A nanobody against the bacterial enzyme RuvC

The binder covers a mostly helical patch of RuvC, the enzyme that cuts Holliday junctions, where hydrophobic side chains lie beside polar and acidic loops. All structures and binding effects here are model predictions, so experiments might show something different.

The target sequence is: MKILGIDPGTRIAGYGLIEKRGPGITVIEYGSIKTDKSHNFPQRLKFIHYKIMDIISKHQPDQMATEEIFYGKNIKSAIKIGEGRGIVFLCAALADIPITEYAATVVKKAVVGNGNAHKGQVQEMVKIILGLSEIPKPDDVSDALAIAICHSHNVARILQQDTDERR

The starting nanobody is: QVQLQESGGGLVQPGGSLRLSCAASGTINSIGLKGWYRQAPGKERELVASIVGFGFTYYAESVEGRFTISRDNVKNTLYLQMNSLKPEDTAMYYCRDRKHKSWGQGTQVTVSS

The predicted pose of the binder on its target:
Amino acid sequence: MKILGIDPGTRIAGYGLIEKRGPGITVIEYGSIKTDKSHNFPQRLKFIHYKIMDIISKHQPDQMATEEIFYGKNIKSAIKIGEGRGIVFLCAALADIPITEYAATVVKKAVVGNGNAHKGQVQEMVKIILGLSEIPKPDDVSDALAIAICHSHNVARILQQDTDERR
Amino acid sequence: QVQLQESGGGLVQPGGSLRLSCAASGTINSIGLKGWYRQAPGKERELVASIVGFGFTYYAESVEGRFTISRDNVKNTLYLQMNSLKPEDTAMYYCRDRKHKSWGQGTQVTVSS
Repeated sequence: MKILGIDPGTRIAGYGLIEKRGPGITVIEYGSIKTDKSHNFPQRLKFIHYKIMDIISKHQPDQMATEEIFYGKNIKSAIKIGEGRGIVFLCAALADIPITEYAATVVKKAVVGNGNAHKGQVQEMVKIILGLSEIPKPDDVSDALAIAICHSHNVARILQQDTDERR
Repeated sequence: QVQLQESGGGLVQPGGSLRLSCAASGTINSIGLKGWYRQAPGKERELVASIVGFGFTYYAESVEGRFTISRDNVKNTLYLQMNSLKPEDTAMYYCRDRKHKSWGQGTQVTVSS
């Protein structure tokens, strides 16, 4: 099973593609989608859309995952993030791929075992879990991989529940 | 429940052409993620070409420029036009749709002189 995790943005979006085979997880590909500073906002969204669809067409992910928006008092930042997330959901819908959202605390708990973990702890555990030689950069890439890892744990739980219900 | 049926394989000489078809029965997303795969004897099944959305395509390096994936959204049919066929293209070919979980029988393509 191939899982595509995305940490959305309008200037940079991180992605991480992992494969789950039984209890094991391996990394297939990861990277960032960096938009051109000279492009206006609609052109940046178009570019992100095209790159995500290219990843989907090439790698054939079975499921997608992203992080829930938390918007505190900075509504303008939340709106910008939400606009980037809209592109991710559109890509999932066009490809008919199920997408799941996870709270930041759920992602941290799945990766580190602590819902209040610091970003550096999450990044180090991503490196260890996937057997990487270095922490992936920019931070959006490590975040996308963490989301994918989190989802891989829930897929195992969902598959176990589905088997039990068929009894 | 989506059922897929591959057809259009056969025996062809090197440099020849074939057009594979994949007919879907049932309700599908006509612009959903779709692909052609192949499996040669003793090898793993590999993605050959895919199409999704409004014409986003991917081709394996070994077939780029020679194969063309397309679809007919009215007939719910996926195609693979294979030109300039080579002996290494010999394999069982399978189609796939995102809503289809099992492999079909496939269609055999054999390229030999």

Numbering runs sequentially along each chain, without an antibody scheme. Substitutions always refer to the binder. Each mutant is compared with the parent sequence, the best design so far, and is discarded unless it becomes the new parent.

We begin with I31W/G32D/F54L. Binder I31 and G32, in CDR1, graze target L94, G32 also brushes target A95, and F54 in CDR2 rests on target L94. The thing to know is that this set is predicted to weaken the interaction greatly. No reliable pose emerges, though added bulk and charge may suit this hydrophobic spot poorly.

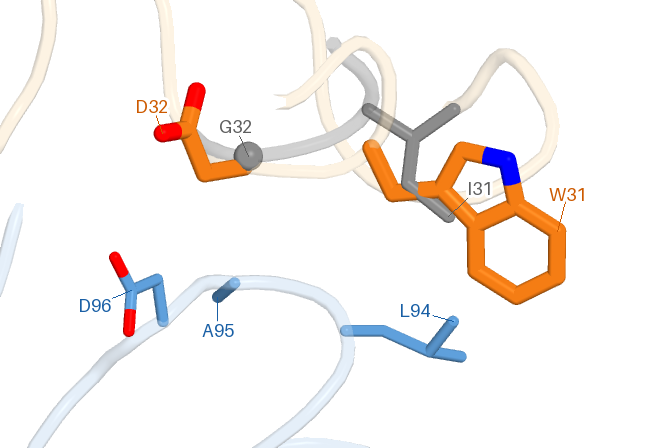
G32D and I31W near target L94, A95 and D96, with old side chains gray, new ones orange and target residues blue. Each close-up shows one of several predicted models, with close polar atoms joined by dashes; the text follows the consensus of the predictions, so the two can differ.

In L33V/V52T/K99R, binder L33 touches target I56, Q60 and A95, V52 touches target M53, S57 and A95, and K99 in CDR3 forms a salt bridge with target D96. The predicted verdict is sharply reduced binding. The mutant cannot be placed with confidence, so the cause remains open.

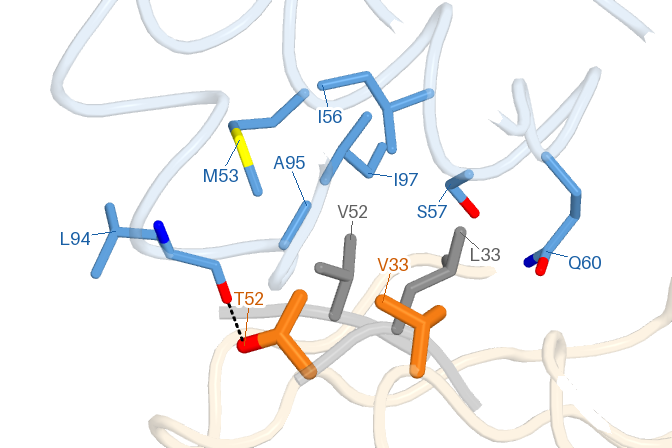
L33V and V52T near target M53, I56, S57, Q60 and A95.

F56Y/Y58S alters two CDR2 aromatics: F56 lies against target Y50 and M53, and Y58 against target S57 and K58. The modelled complex is likely looser than the parent's. The new tyrosine hydrogen-bonds to target H49 and the serine keeps the old neighbors, but binder Y37 and S50 lose their hydrogen bonds to target Q60. Those losses and the smaller surface at 58 may outweigh the gain.

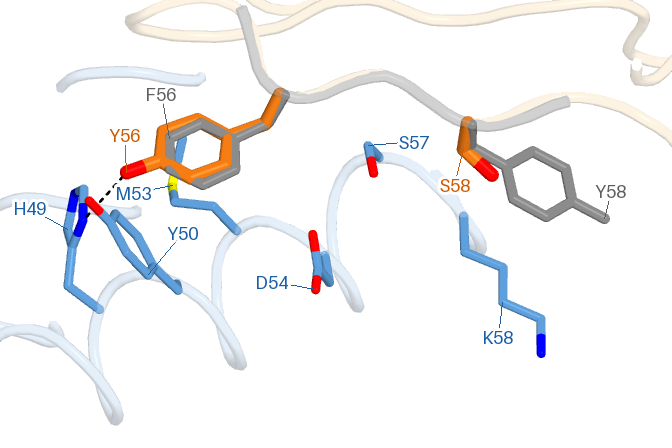
F56Y and Y58S near target H49, Y50, M53, S57 and K58.

N29R/L33V changes CDR1, where N29 touches target D96 and L33 meets target I56, Q60 and A95. Predicted recognition of the target is much poorer. The arginine finds no stable partner, the valine misses target I56, and binder S50 loses its bond to target Q60. New backbone hydrogen bonds to target L94 and A95 apparently do not compensate.

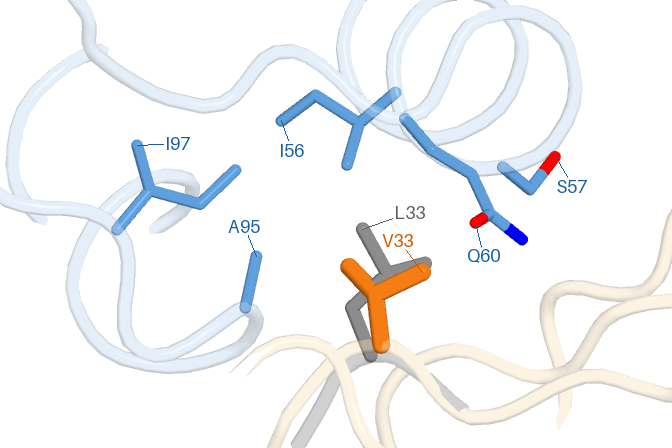
L33V near target I56, Q60 and A95.

G32I/L33P/Y58N replaces the glycine beside target L94, the leucine against target A95 and the tyrosine over target S57 and K58. Were the binder to take these on, the expected result would be a large loss of binding. The model settles on no pose. Replacing flexible glycine and adding rigid proline might distort CDR1.

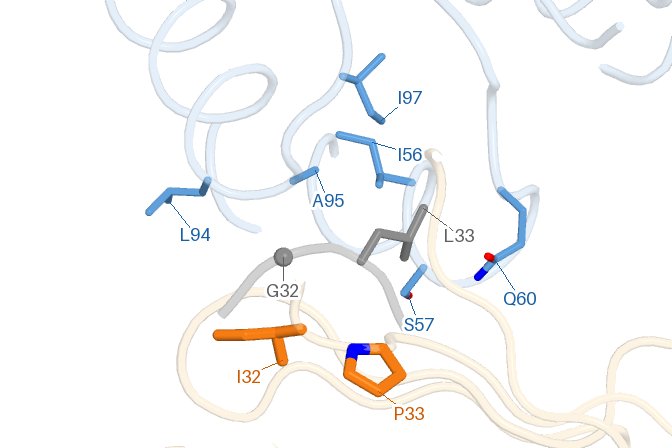
L33P and G32I, laid onto the parent's pose, near target I56, Q60, L94 and A95.

In G32Y/G53M/F54N, binder G32 skims target L94 and A95, G53 skims target M53, and F54 covers target L94. Predicted binding strength shrinks drastically. Without a dependable pose, we can only suspect crowding where the glycines were, or the loss of hydrophobic cover.

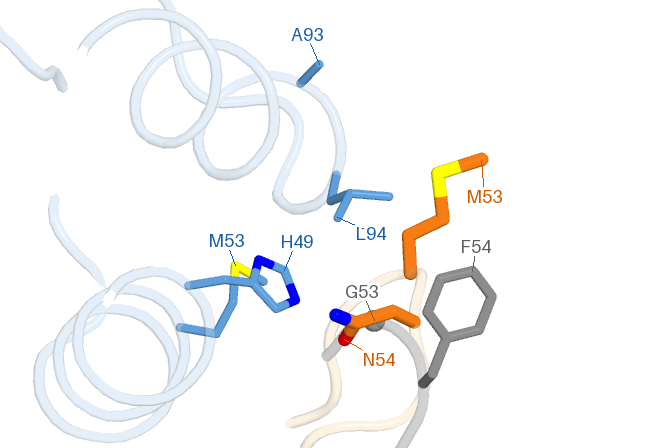
F54N and G53M near target H49, M53 and L94.

L33N/K99G removes the leucine touching target I56, Q60 and A95 and the lysine paired with target D96. The thing to know is that this pair is predicted to strengthen the interaction, and it becomes the parent sequence. Binder N33 hydrogen-bonds to target Q60 and the backbone of A95. Binder R98 also bonds to target Q60, while Y37 and S50 let go of it. The salt bridge at 99 disappears, binder V52 leaves target M53, and binder D97 sits unfavorably near target D96. The rearranged hydrogen bonds plausibly outweigh these costs, although neither substitution is tested alone.

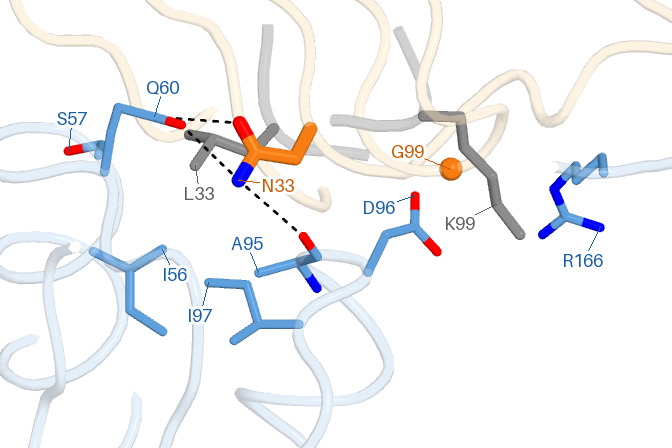
L33N and K99G near target Q60, A95 and D96.

G53S/F54P/F56Y changes CDR2, where G53 grazes target M53 and L94, F54 rests on target L94, and F56 meets target Y50 and M53. The computed verdict is reduced binding. The serine reaches target L94 and the tyrosine again bonds to target H49, but the proline makes no lasting contact. Losing the ring at 54 may be the cost.

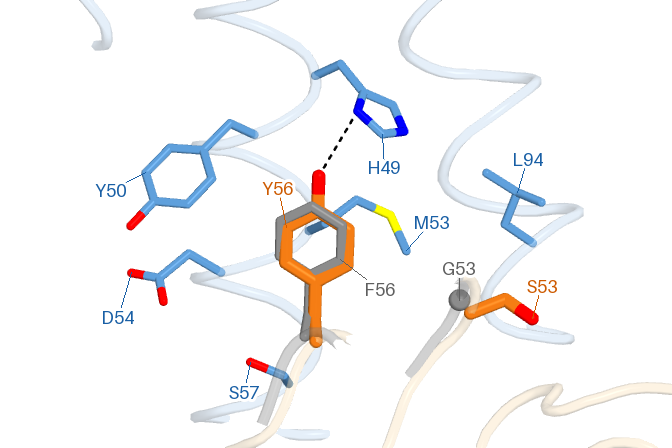
F56Y and G53S near target H49, Y50, M53 and L94.

In G53R/R96K/R98G, binder G53 lies near target M53 and L94, and R96 just reaches target D62. Binder R98 hydrogen-bonds to target Q60 and forms a salt bridge with target D62. The predicted complex is likely far looser. No trustworthy pose results, but glycine cannot supply the arginine's side-chain bonds, which suggests one cause.

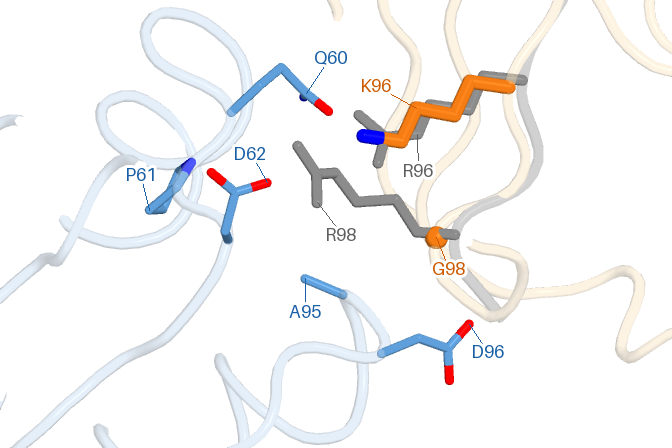
R98G and R96K near target Q60, P61 and D62.

V52R/F54L/Y58G replaces the binder's contacts with target S57 and A95 (V52), L94 (F54), and S57 and K58 (Y58). Modelled recognition is far poorer, with no convincing placement. A long, charged arginine probably fits badly where valine sat, and stripping two rings may add to the damage.

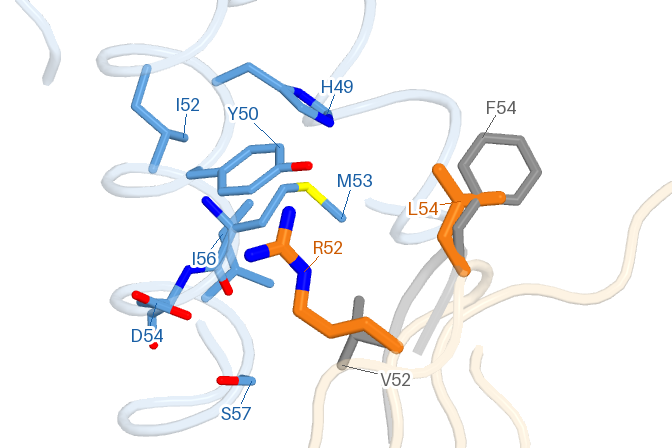
V52R and F54L, laid onto the parent's pose, near target M53, I56 and S57.

N33L/Y58N/R98G exchanges binder N33 and R98, both bonded to target Q60, along with Y58 over target S57 and K58. Were the binder to adopt these, a severe loss of binding would be expected. The pose is unresolved. Leucine served at 33 in the starting design, so the changes at 58 and 98 may matter more.

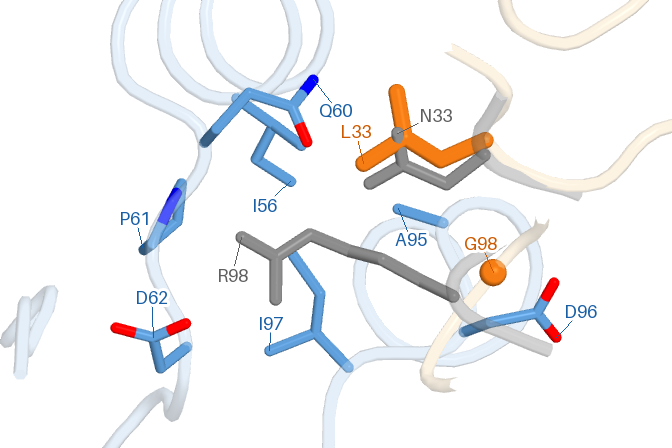
N33L and R98G, laid onto the parent's pose, near target Q60, D62 and A95.

I31V/R96Y/G99R changes three lightly engaged residues: binder I31 brushes target L94, R96 target D62, and G99 target D96. Predicted binding strength grows, and this mutant becomes the parent sequence. Binder R99 forms a salt bridge with target D96, and V52 regains target M53. The valine stays marginal and the tyrosine has no consistent partner. Restored charge pairing is the likeliest explanation, though it is not isolated, and arginine at 99 did not rescue L33V/V52T/K99R.

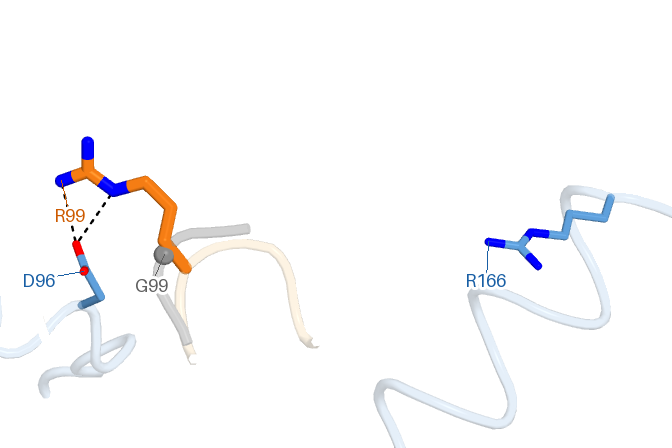
G99R near target D96 and R166.

In V31I/V52I/Y96R, binder V31 grazes target L94 and D96, V52 nestles against target M53, S57 and A95, and Y96 has no regular contact. The thing to know is that this set is predicted to weaken the interaction. Positions 31 and 96 hold no steady contact, while I52 gains target I56 but loses target A95. The site may prefer the smaller valine, though the reversions could also contribute.

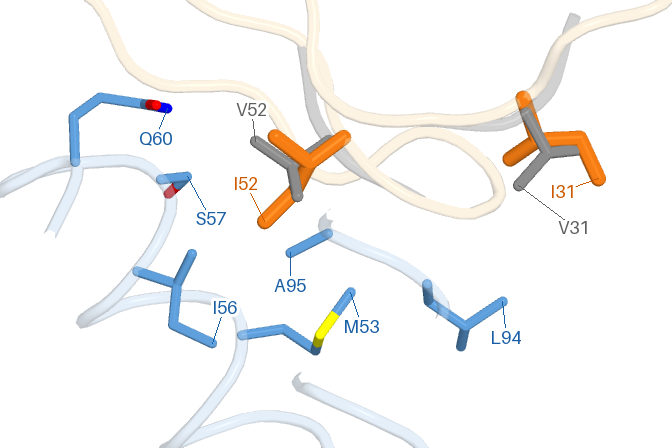
V52I and V31I near target M53, I56, S57, L94 and A95.

V52Q/T57R/Y58E replaces that same valine, binder T57, which skims target S57, and Y58, which covers target S57 and K58. The predicted verdict is greatly reduced binding. No credible pose forms, perhaps because polar side chains replace both a hydrophobic contact and an aromatic one.

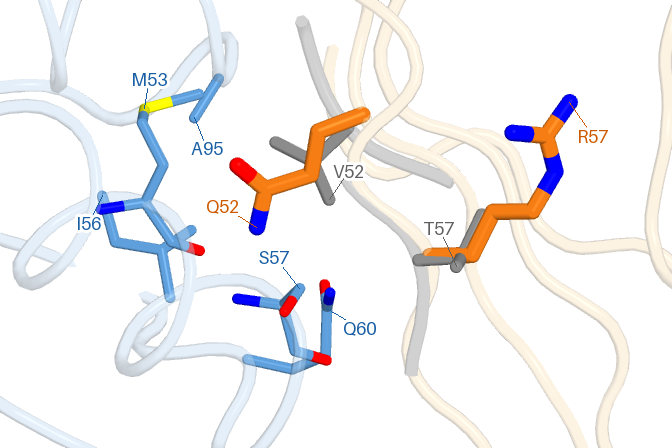
V52Q and T57R, laid onto the parent's pose, near target M53, S57 and A95.

N33D/F56D changes the asparagine bonded to target Q60 and A95 and the phenylalanine against target Y50 and M53. The computed complex is likely much looser, and its geometry is uncertain. Aspartate cannot donate a hydrogen bond to a backbone carbonyl as asparagine can, and it probably suits the hydrophobic contact at 56 poorly.

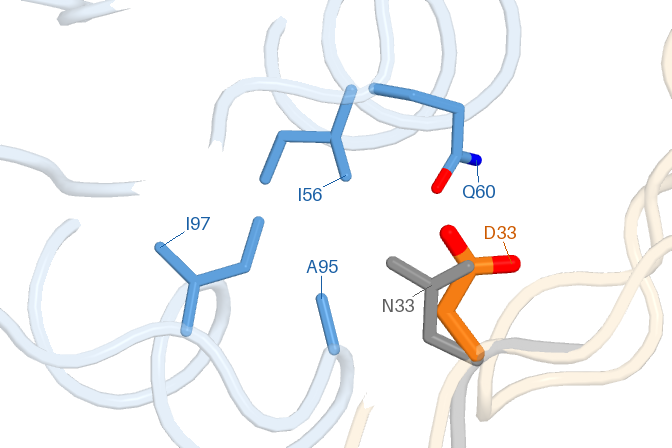
N33D, laid onto the parent's pose, near target I56, Q60 and A95.

N33D/G53Q/R99F alters that asparagine again, with binder G53 beside target M53 and L94 and R99 paired with target D96. Predicted recognition is much poorer, again without a firm pose. Adding a negative charge and removing a positive one probably works against the target's acidic loops.

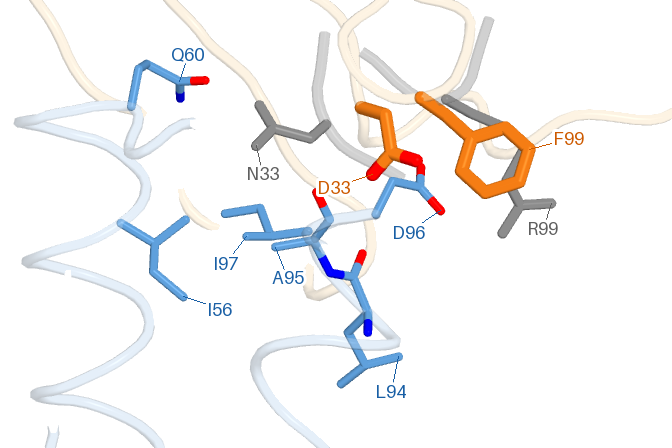
N33D and R99F, laid onto the parent's pose, near target Q60, A95 and D96.

N33R/F54Y enlarges binder N33, bonded to target Q60 and A95, and F54, lying on target L94. Were the binder to take these on, the predicted result would be a large loss of binding. The arginine bonds to the backbone of target P61 and A95 but abandons Q60. The tyrosine keeps target L94, and binder G32 gains a backbone bond to it. These contacts do not explain so large a drop.

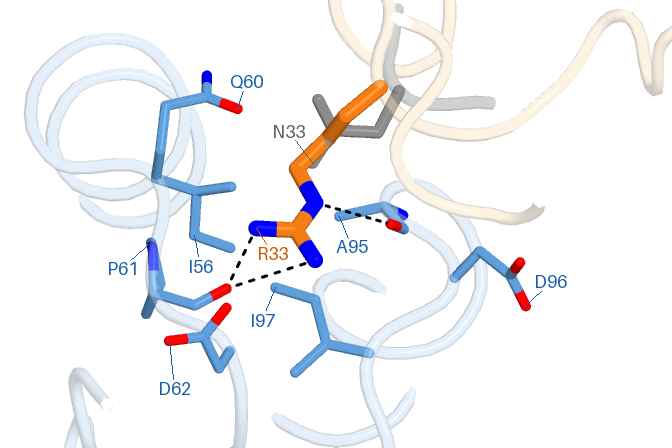
N33R near target Q60, P61, A95 and I97.

In G53A/Y58G, binder G53 brushes target M53 and L94, and Y58 covers target S57 and K58. Predicted binding strength shrinks. The alanine meets target L94, but the glycine hardly reaches the tyrosine's partners. Framework E44 gains a salt bridge with target R21, and L47 touches target H59 and Q60, apparently without making up for the missing ring.

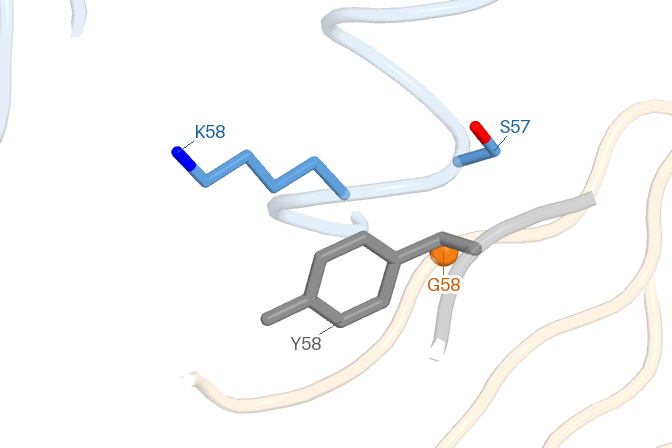
Y58G near target S57 and K58.

The best design overall carries I31V/L33N/R96Y/K99R relative to the start. It is predicted to bind better, with a confidently modelled interface.

Its sequence is: QVQLQESGGGLVQPGGSLRLSCAASGTINSVGNKGWYRQAPGKERELVASIVGFGFTYYAESVEGRFTISRDNVKNTLYLQMNSLKPEDTAMYYCYDRRHKSWGQGTQVTVSS

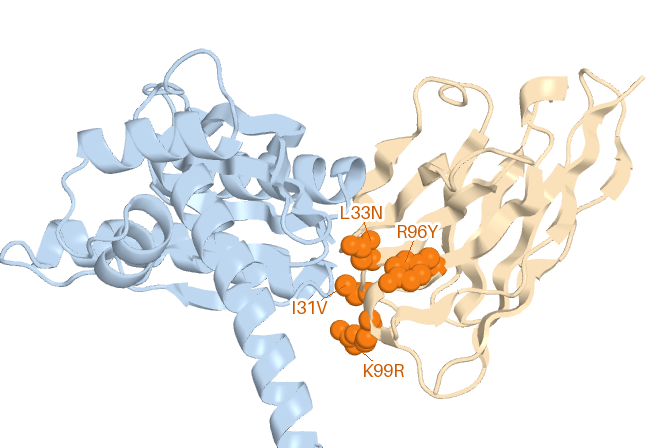
The whole final complex, with the target pale blue, the binder pale orange and side chains that differ from the start as orange spheres.

Because substitutions always come in groups, the lessons for single positions are inferences. Along the target's helices, the predictions favor a hydrophobic and aromatic CDR2: compact V52 against target M53, S57 and A95, F54 on target L94, F56 on target Y50 and M53, and Y58 over target S57 and K58. Binder S50 adds a hydrogen bond to the backbone of target S57.

At the target's loops, the predictions favor hydrogen-bond donors and positive charge. Binder N33 links target Q60 and A95, R98 engages target D62 and the backbone of Q60 and P61, and R99 pairs with target D96. They disfavor replacing binder G32 or G53, putting aspartate or arginine at 33, placing larger or polar side chains at 52, and giving up the CDR2 rings or R98.